Q: The target is lysozyme from Enterococcus faecalis: MEFYLLAMVTLQMKNIRLNQEWSLQRARLLQILRDDLNEHAALISKLLTIKATQNQFDALVSFSHSKGLGFLPSSDIMHFTNNKEFNSAAREMKLYVYDIGSIKLPKLVERRNAETALYLEGASGNEGNNKSRTYWF

The starting minibinder is: MASSGRVSDDELRRIIRIWRAESRVFAREIRRRPGLGPEEIVAEAERFLATDFGLSLEEFAAVMREDA

Here is the predicted structure of the unmutated complex.
């Protein structure tokens, strides 16, 4: 069962309804989510010293949201990004797939794969990335 | 230059697509656990959403709902 369908069934089990105010509730919830993400976006804008692609920016925002505001400053991920070593940055991002108990989580592996695929989409870095070859998945 | 200070609708869409990919794997994994009843599944889903997205079940359903 798709996770969205599970969420809808769960709401029905809890007798929670999305009524005709749903459009307003959704808009408010999207704004709250946007406010959380804006904090990460503002941080990343200050950390970048290159012109990142929109895809790279969005991937970093998602990653920062996962790891918290304190992670990307001084990180190897930002170092590699700012040196246009994009494959190295993506490899570094893929390392963070563990919970607090050092247990590898398949859901985090998927999230990092989606984040790094977005980060690398259309990106052309310095020669450390061998931009004359296409070797994406 | 990429967006600064404000996430656009397109940016939000891309990020939500990432979150859907993560949630799909979570749903697949939790369904493979033997002995989980509906109440335990709900509890695990609530923990996952709060931890990974900062959302309640209601918030997640509203955000991820496709417009008809």
């Amino acid at each position: 069962m798709e996770f969205y369908l599970l969420a809808m069934v769960t709401l029905q089990m809890k007798n929670i309804r999305l009524n005709q105010e749903w459009s307003l509730q959704r808009a408010r919830l999207l704004q709250i989510l946007r406010d959380d993400l804006n904090e990460h976006a503002a941080l990343i804008s200050k950390l970048l010293t290159i012109k990142a692609t929109q895809n790279q920016f969005d991937a970093l925002v998602s990653f920062s949201h996962s790891k918290g505001l304190g992670f990307l400053p001084s990180s190897d991920i930002m170092h590699f990004t700012n040196n246009k070593e994009f494959n190295s940055a993506a490899r570094e991002m893929k390392l963070y797939v563990y919970d607090i108990g050092s247990i590898k989580l398949p859901k985090l592996v998927e999230r990092r794969n989606a984040e790094t695929a977005l980060y690398l989409e259309g990106a052309s870095g310095n020669e450390g990335n061998n931009k004359s070859r296409t070797y994406w998945f | 230059m990429a967006s600064s200070g404000r996430v656009s609708d397109d940016e939000l869409r891309r990020i939500i697509r990432i979150w859907r990919a993560e949630s799909r794997v979570f749903a697949r994994e939790i369904r493979r656990r033997p002995g989980l009843g509906p109440e335990e599944i709900v509890a695990e889903a609530e923990r996952f959403l709060a931890t990974d997205f900062g959302l309640s079940l209601e918030e997640f359903a509203a955000v991820m709902r496709e417009d008809a």

A: All structures here are modeled, and the effects on binding are estimates that await experimental testing.

Q: What does D67E do in the binder's third helix?

A: Predicted binding is essentially unchanged. D67 only grazes the target's R26, and glutamate finds no lasting partner, so the starting design remains the incumbent.

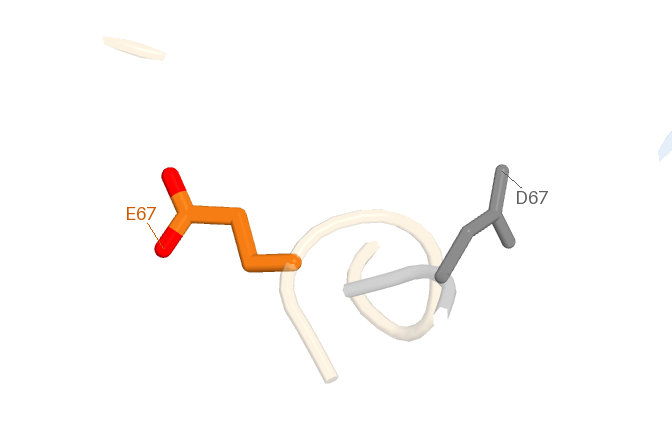
D67E, with no target residue near enough to draw; close-ups show old side chains in gray, new ones in orange and target residues in blue. These views use one predicted model apiece and draw its polar contacts as dashes; the text follows the consensus of the predictions, so the two can differ.

Q: And L57V, in the same helix?

A: A large predicted loss. Leucine rests against the target's T10, whereas the variant has no reliable placement. Valine may be too short, and its branching near the backbone suits a helix less well.

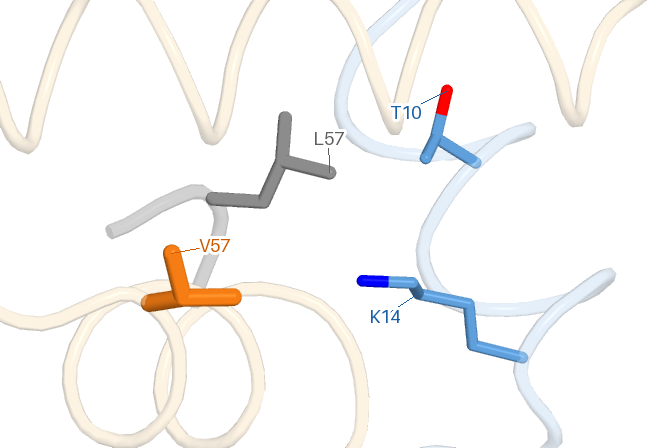
L57V beside target T10 and K14.

Q: How does V63L fare?

A: It also brings a large predicted loss. V63 sits against the target's L30, and with leucine the complex becomes uncertain. Both are hydrophobic, so size or shape is the likelier issue.

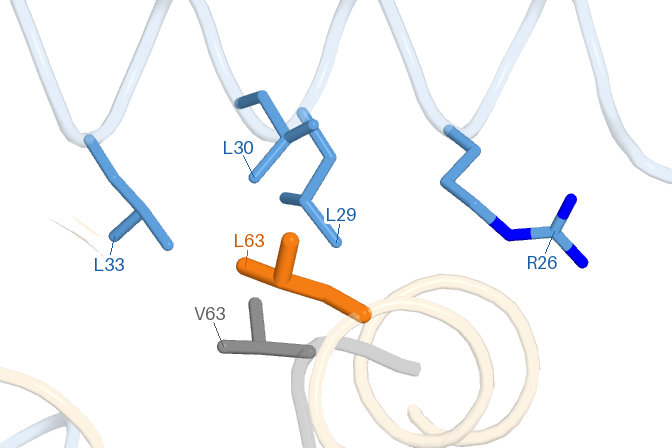
V63L with target R26, L29, L30 and L33.

Q: What about V63M?

A: The predicted loss is again large, with no dependable binding arrangement. Methionine is more flexible than leucine but also longer than valine, suggesting little spare room beside the target's L30.

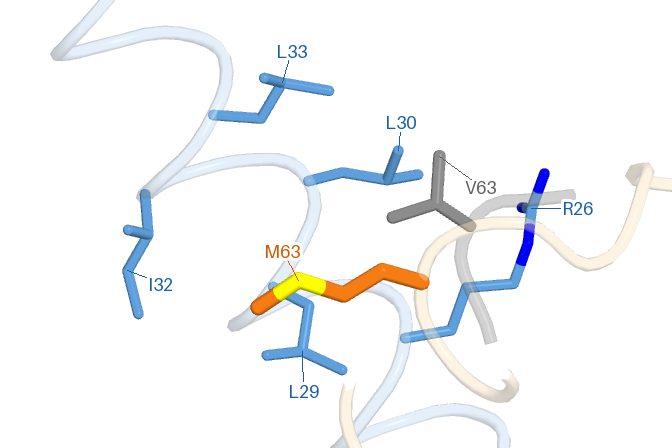
V63M near target R26, L29, L30 and L33.

Q: What happens with L12E, in the first helix?

A: The variant suffers a large predicted loss. L12 lies against the target's L33, and the glutamate version cannot be placed with confidence. Putting a charge on that nonpolar surface probably costs favorable contact with water.

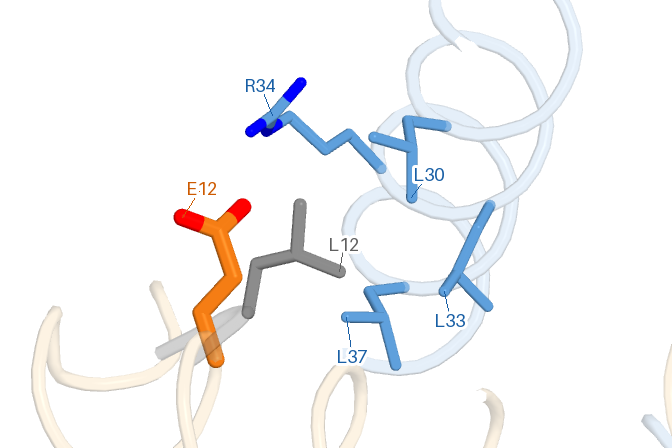
L12E among target L30, L33, R34 and L37.

Q: And I18M, further along?

A: Another large predicted loss. Isoleucine fits against the target's A114 and E115, while methionine yields no convincing complex. The stiffer, branched shape may matter more than hydrophobicity alone.

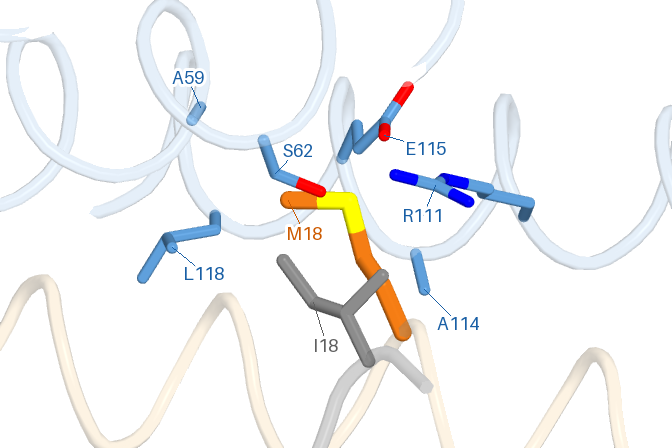
I18M near target S62, A114 and E115.

Q: What comes of E22D+L49A+D52E+V63E?

A: Together they give a large predicted loss, and the model settles on no clear arrangement. In the incumbent, E22 and D52 form salt bridges with the target's R111 and K107, respectively, while L49 covers its F3 and V63 its L30. The swaps alter the acids' reach and remove nonpolar surface, but none can be singled out.

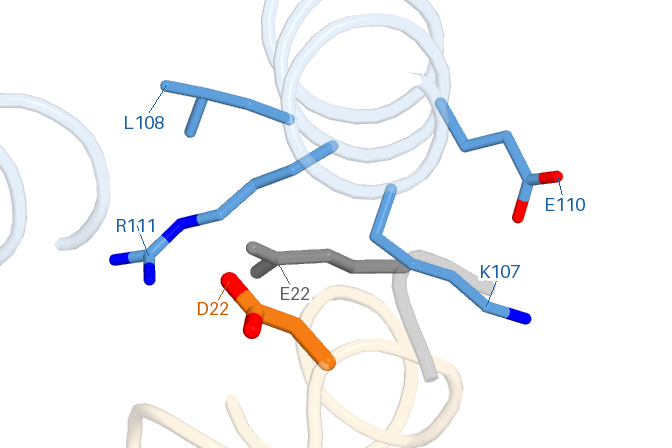
E22D with target K107, E110 and R111.

Q: How about W19T, in the first helix?

A: The prediction is a large loss. Tryptophan spans the target's L33 and H65; with threonine, the binder's placement is unclear. A small, polar side chain probably leaves too much of this surface uncovered.

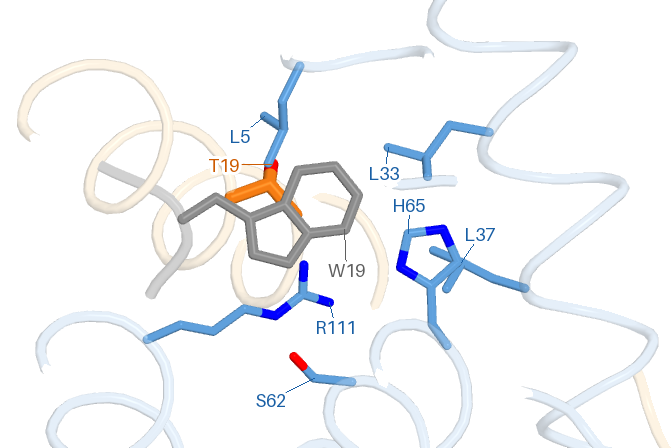
W19T facing target L33, S62, H65 and R111.

Q: What does A61V do in the third helix?

A: It gives a predicted gain and becomes the incumbent. Alanine only brushes the target's Y4, M8 and L11, whereas valine nestles against them and adds A7 and L18, plausibly filling spare hydrophobic space. The binder's R65 also gains a backbone hydrogen bond with the target's R26.

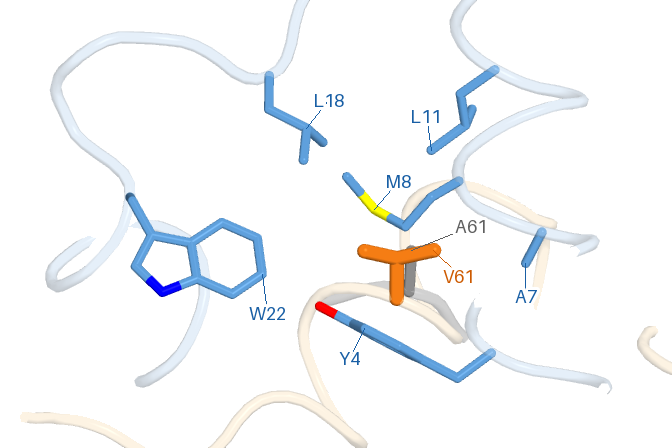
A61V among target Y4, A7, M8, L11 and L18.

Q: And S23V+A27R+F53K+R65M?

A: A large predicted gain makes this the new incumbent. The binder shifts, and positions 23 and 27 lose steady contact with the target's F3. F53 hardly met the target, but K53, in a loop, makes a backbone hydrogen bond with its S66 and leans on L108. M65 lies against the target's W22 and R26, giving up arginine's Y4 contact and hydrogen bond. Removing a positive charge beside R26 may help, though no swap is isolated.

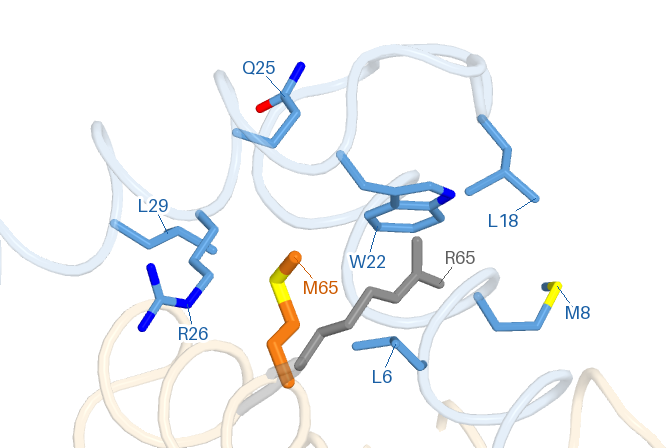
R65M near target W22, R26 and L29.

Q: What about R28Q, in the first helix?

A: There is no appreciable predicted change, so the incumbent stays. R28 is only marginally in touch with the target's E110 here, and glutamine holds no steady contact, so little seems at stake.

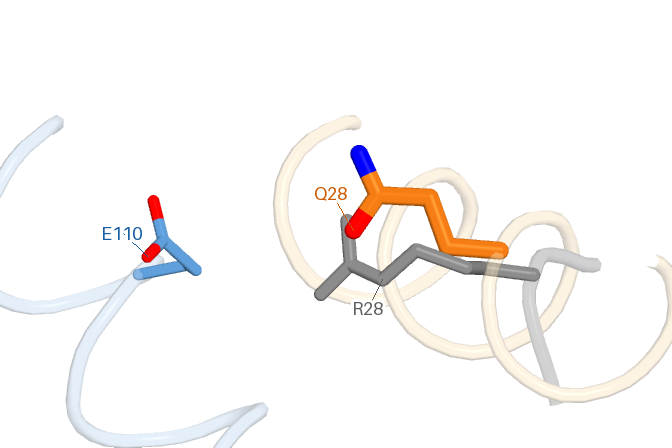
R28Q beside target E110.

Q: How does W19L turn out?

A: This is a predicted gain, and the swap is carried forward. Leucine keeps tryptophan's contacts with the target's L33 and R111 but drops L37, H65 and a hydrogen bond to S62. Elsewhere, the binder's D52 regains its salt bridge with the target's K107 and L55 meets H65, while K53 loses its bond to S66. Unlike threonine, leucine may preserve enough nonpolar cover while letting neighbors settle.

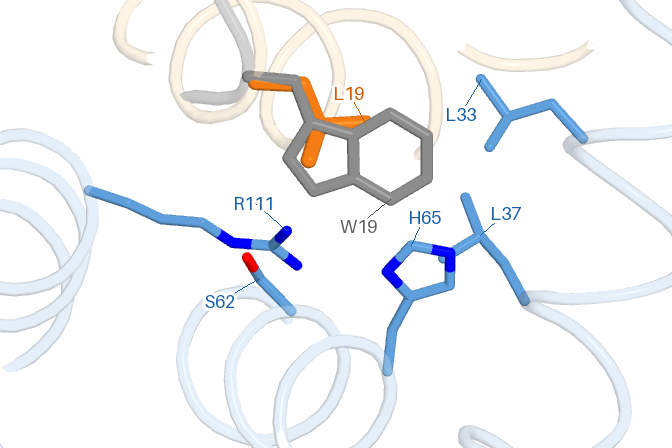
W19L with target L33, L37, S62, H65 and R111.

Q: And S8D, in the loop before the first helix?

A: Predicted binding holds level, and the swap is not kept. Serine and aspartate both merely skim the target's R34, so the added charge makes no salt bridge.

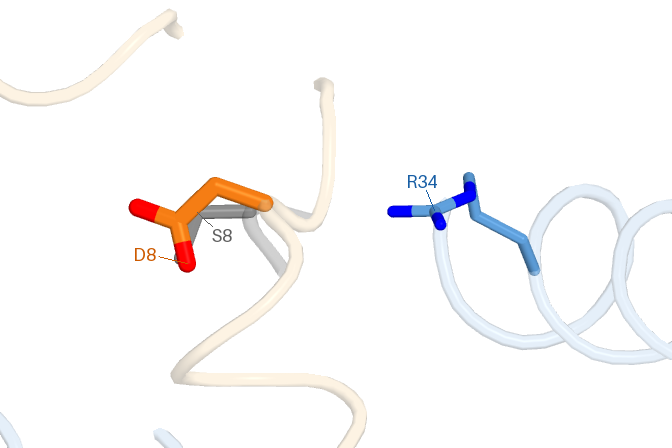
S8D beside target R34.

Q: What does the charge reversal K53E do?

A: It makes little predicted difference, leaving the incumbent in place. Lysine scarcely reaches the target's H65 and S66, while glutamate hydrogen-bonds to S66 and forms salt bridges with K67 and R112. However, the binder's D52 loses its bridge to K107 and S3 its bond to S45, so the changes may cancel.

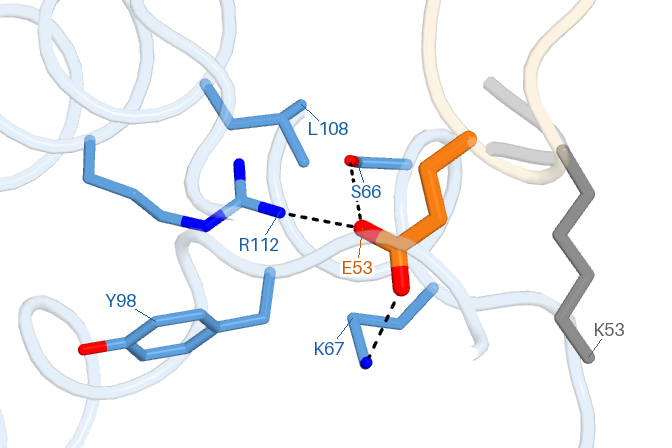
K53E with target S66, K67, L108 and R112.

Q: What about I16E, in the first helix?

A: It produces a large predicted loss. Isoleucine covers the target's L33; glutamate instead meets L30 and forms a salt bridge with R26. That pairing apparently cannot repay the cost of a charge in a hydrophobic patch.

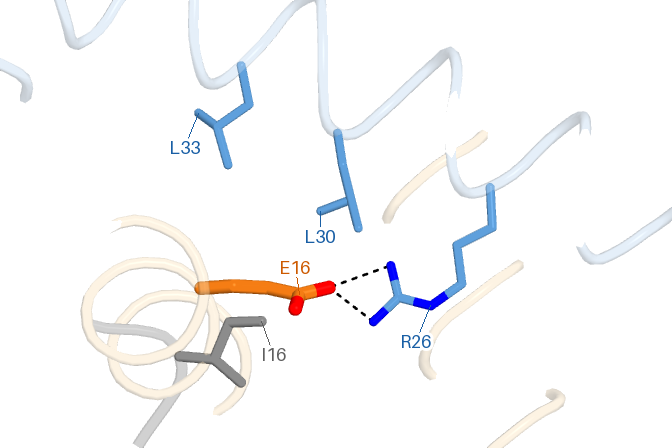
I16E near target R26, L30 and L33.

Q: And E11K+R24L+R28E+T51V?

A: The combination shows a large predicted loss, with no trustworthy complex. In the incumbent, E11 hydrogen-bonds to the target's Q54 despite lying near the like-charged D58, and T51 hydrogen-bonds to K107. R24 grazes the target's E110, with which R28 now forms a salt bridge. Lost bonds or repulsion between E28 and E110 could contribute, but the swaps cannot be separated.

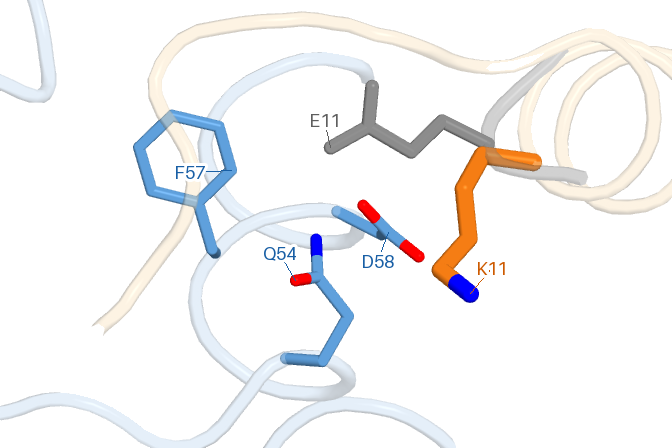
E11K with target Q54, F57 and D58.

Q: How does M64Q fare in the third helix?

A: A large loss is predicted. Methionine lies on the target's F3 and L6, whereas glutamine makes no stable contact and the binder shifts. Their sizes are similar, which points to polarity as the problem.

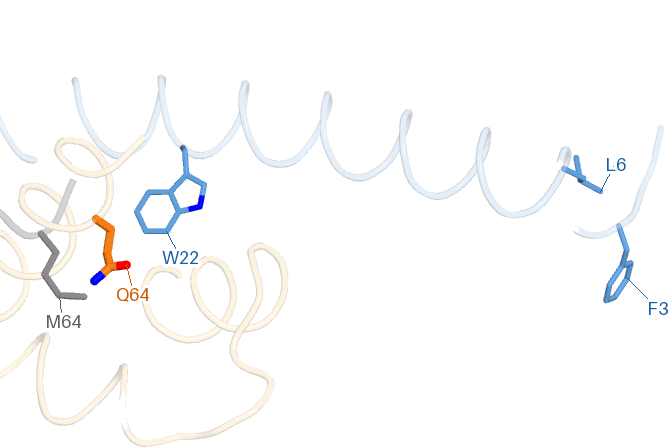
M64Q near target F3, L6 and W22.

Q: What about L12M?

A: Predicted binding stays about the same, and leucine is retained. Methionine preserves the contact with the target's L33 and adds R34. Given the glutamate result, this position seems to need nonpolar character more than an exact shape.

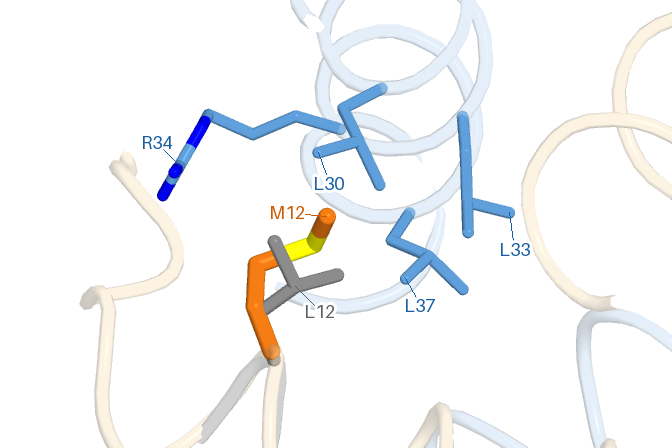
L12M among target L30, L33, R34 and L37.

Q: And L19F+R27A+K53F+V61A?

A: The result is a large predicted loss. F19 keeps leucine's contacts and adds the target's H65, A27 touches F3 as arginine now does, and F53 stays peripheral. A61 gives up valine's hold on the target's A7, T10 and L29. That fits the earlier gain from valine, although the other swaps may share responsibility.

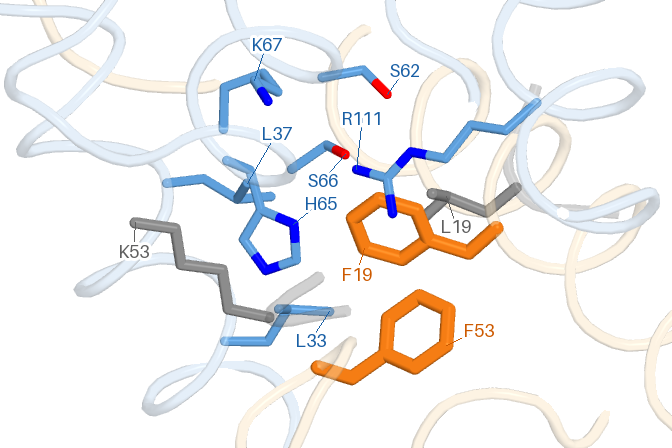
L19F and K53F near target L33, H65, S66 and R111.

Q: Which design is best overall?

A: The incumbent carrying W19L+S23V+A27R+F53K+A61V+R65M, a large predicted gain over the start, with a confidently modeled interface: MASSGRVSDDELRRIIRILRAEVRVFRREIRRRPGLGPEEIVAEAERFLATDKGLSLEEFVAVMMEDA

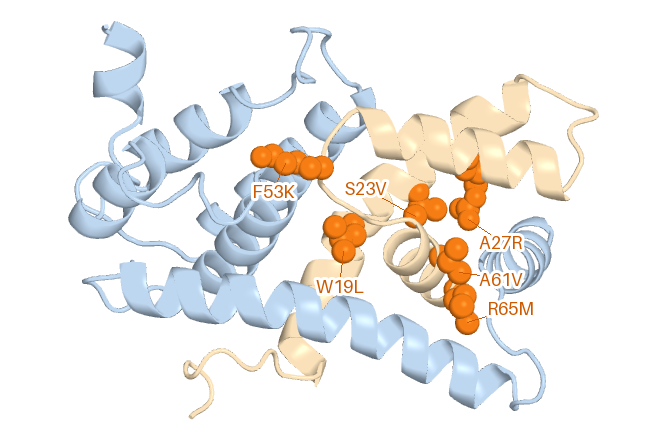
The final complex, with the target pale blue, the binder pale orange and side chains that differ from the start as orange spheres.

Q: What does this target want from a binder?

A: The predictions favor well-fitted hydrophobic side chains. In the first helix, that means leucine or methionine at 12, isoleucine at 16 and leucine at 19, all against the target's L33, plus isoleucine at 18 against A114 and E115. In the third helix, they favor L57 on the target's T10, V61 on A7, T10 and L29, and M64 on F3 and L6. M65 covers the target's W22 and R26, though its individual contribution is unresolved.

Modeled salt bridges surround this core: binder D9, R14, E22, R28, D52 and E66 pair with target R34, D58, R111, E110, K107 and R26, respectively. Their separate value is mostly unestablished, and binder positions 8, 28, 53 and 67 tolerate the single swaps tried.

The predictions argue against charges at binder positions 12 and 16, polar replacements at 19 and 64, shortening L57, and lengthening V63 or making I18 more flexible, at least in the starting arrangement. They favor keeping close nonpolar packing over trading it for a new salt bridge.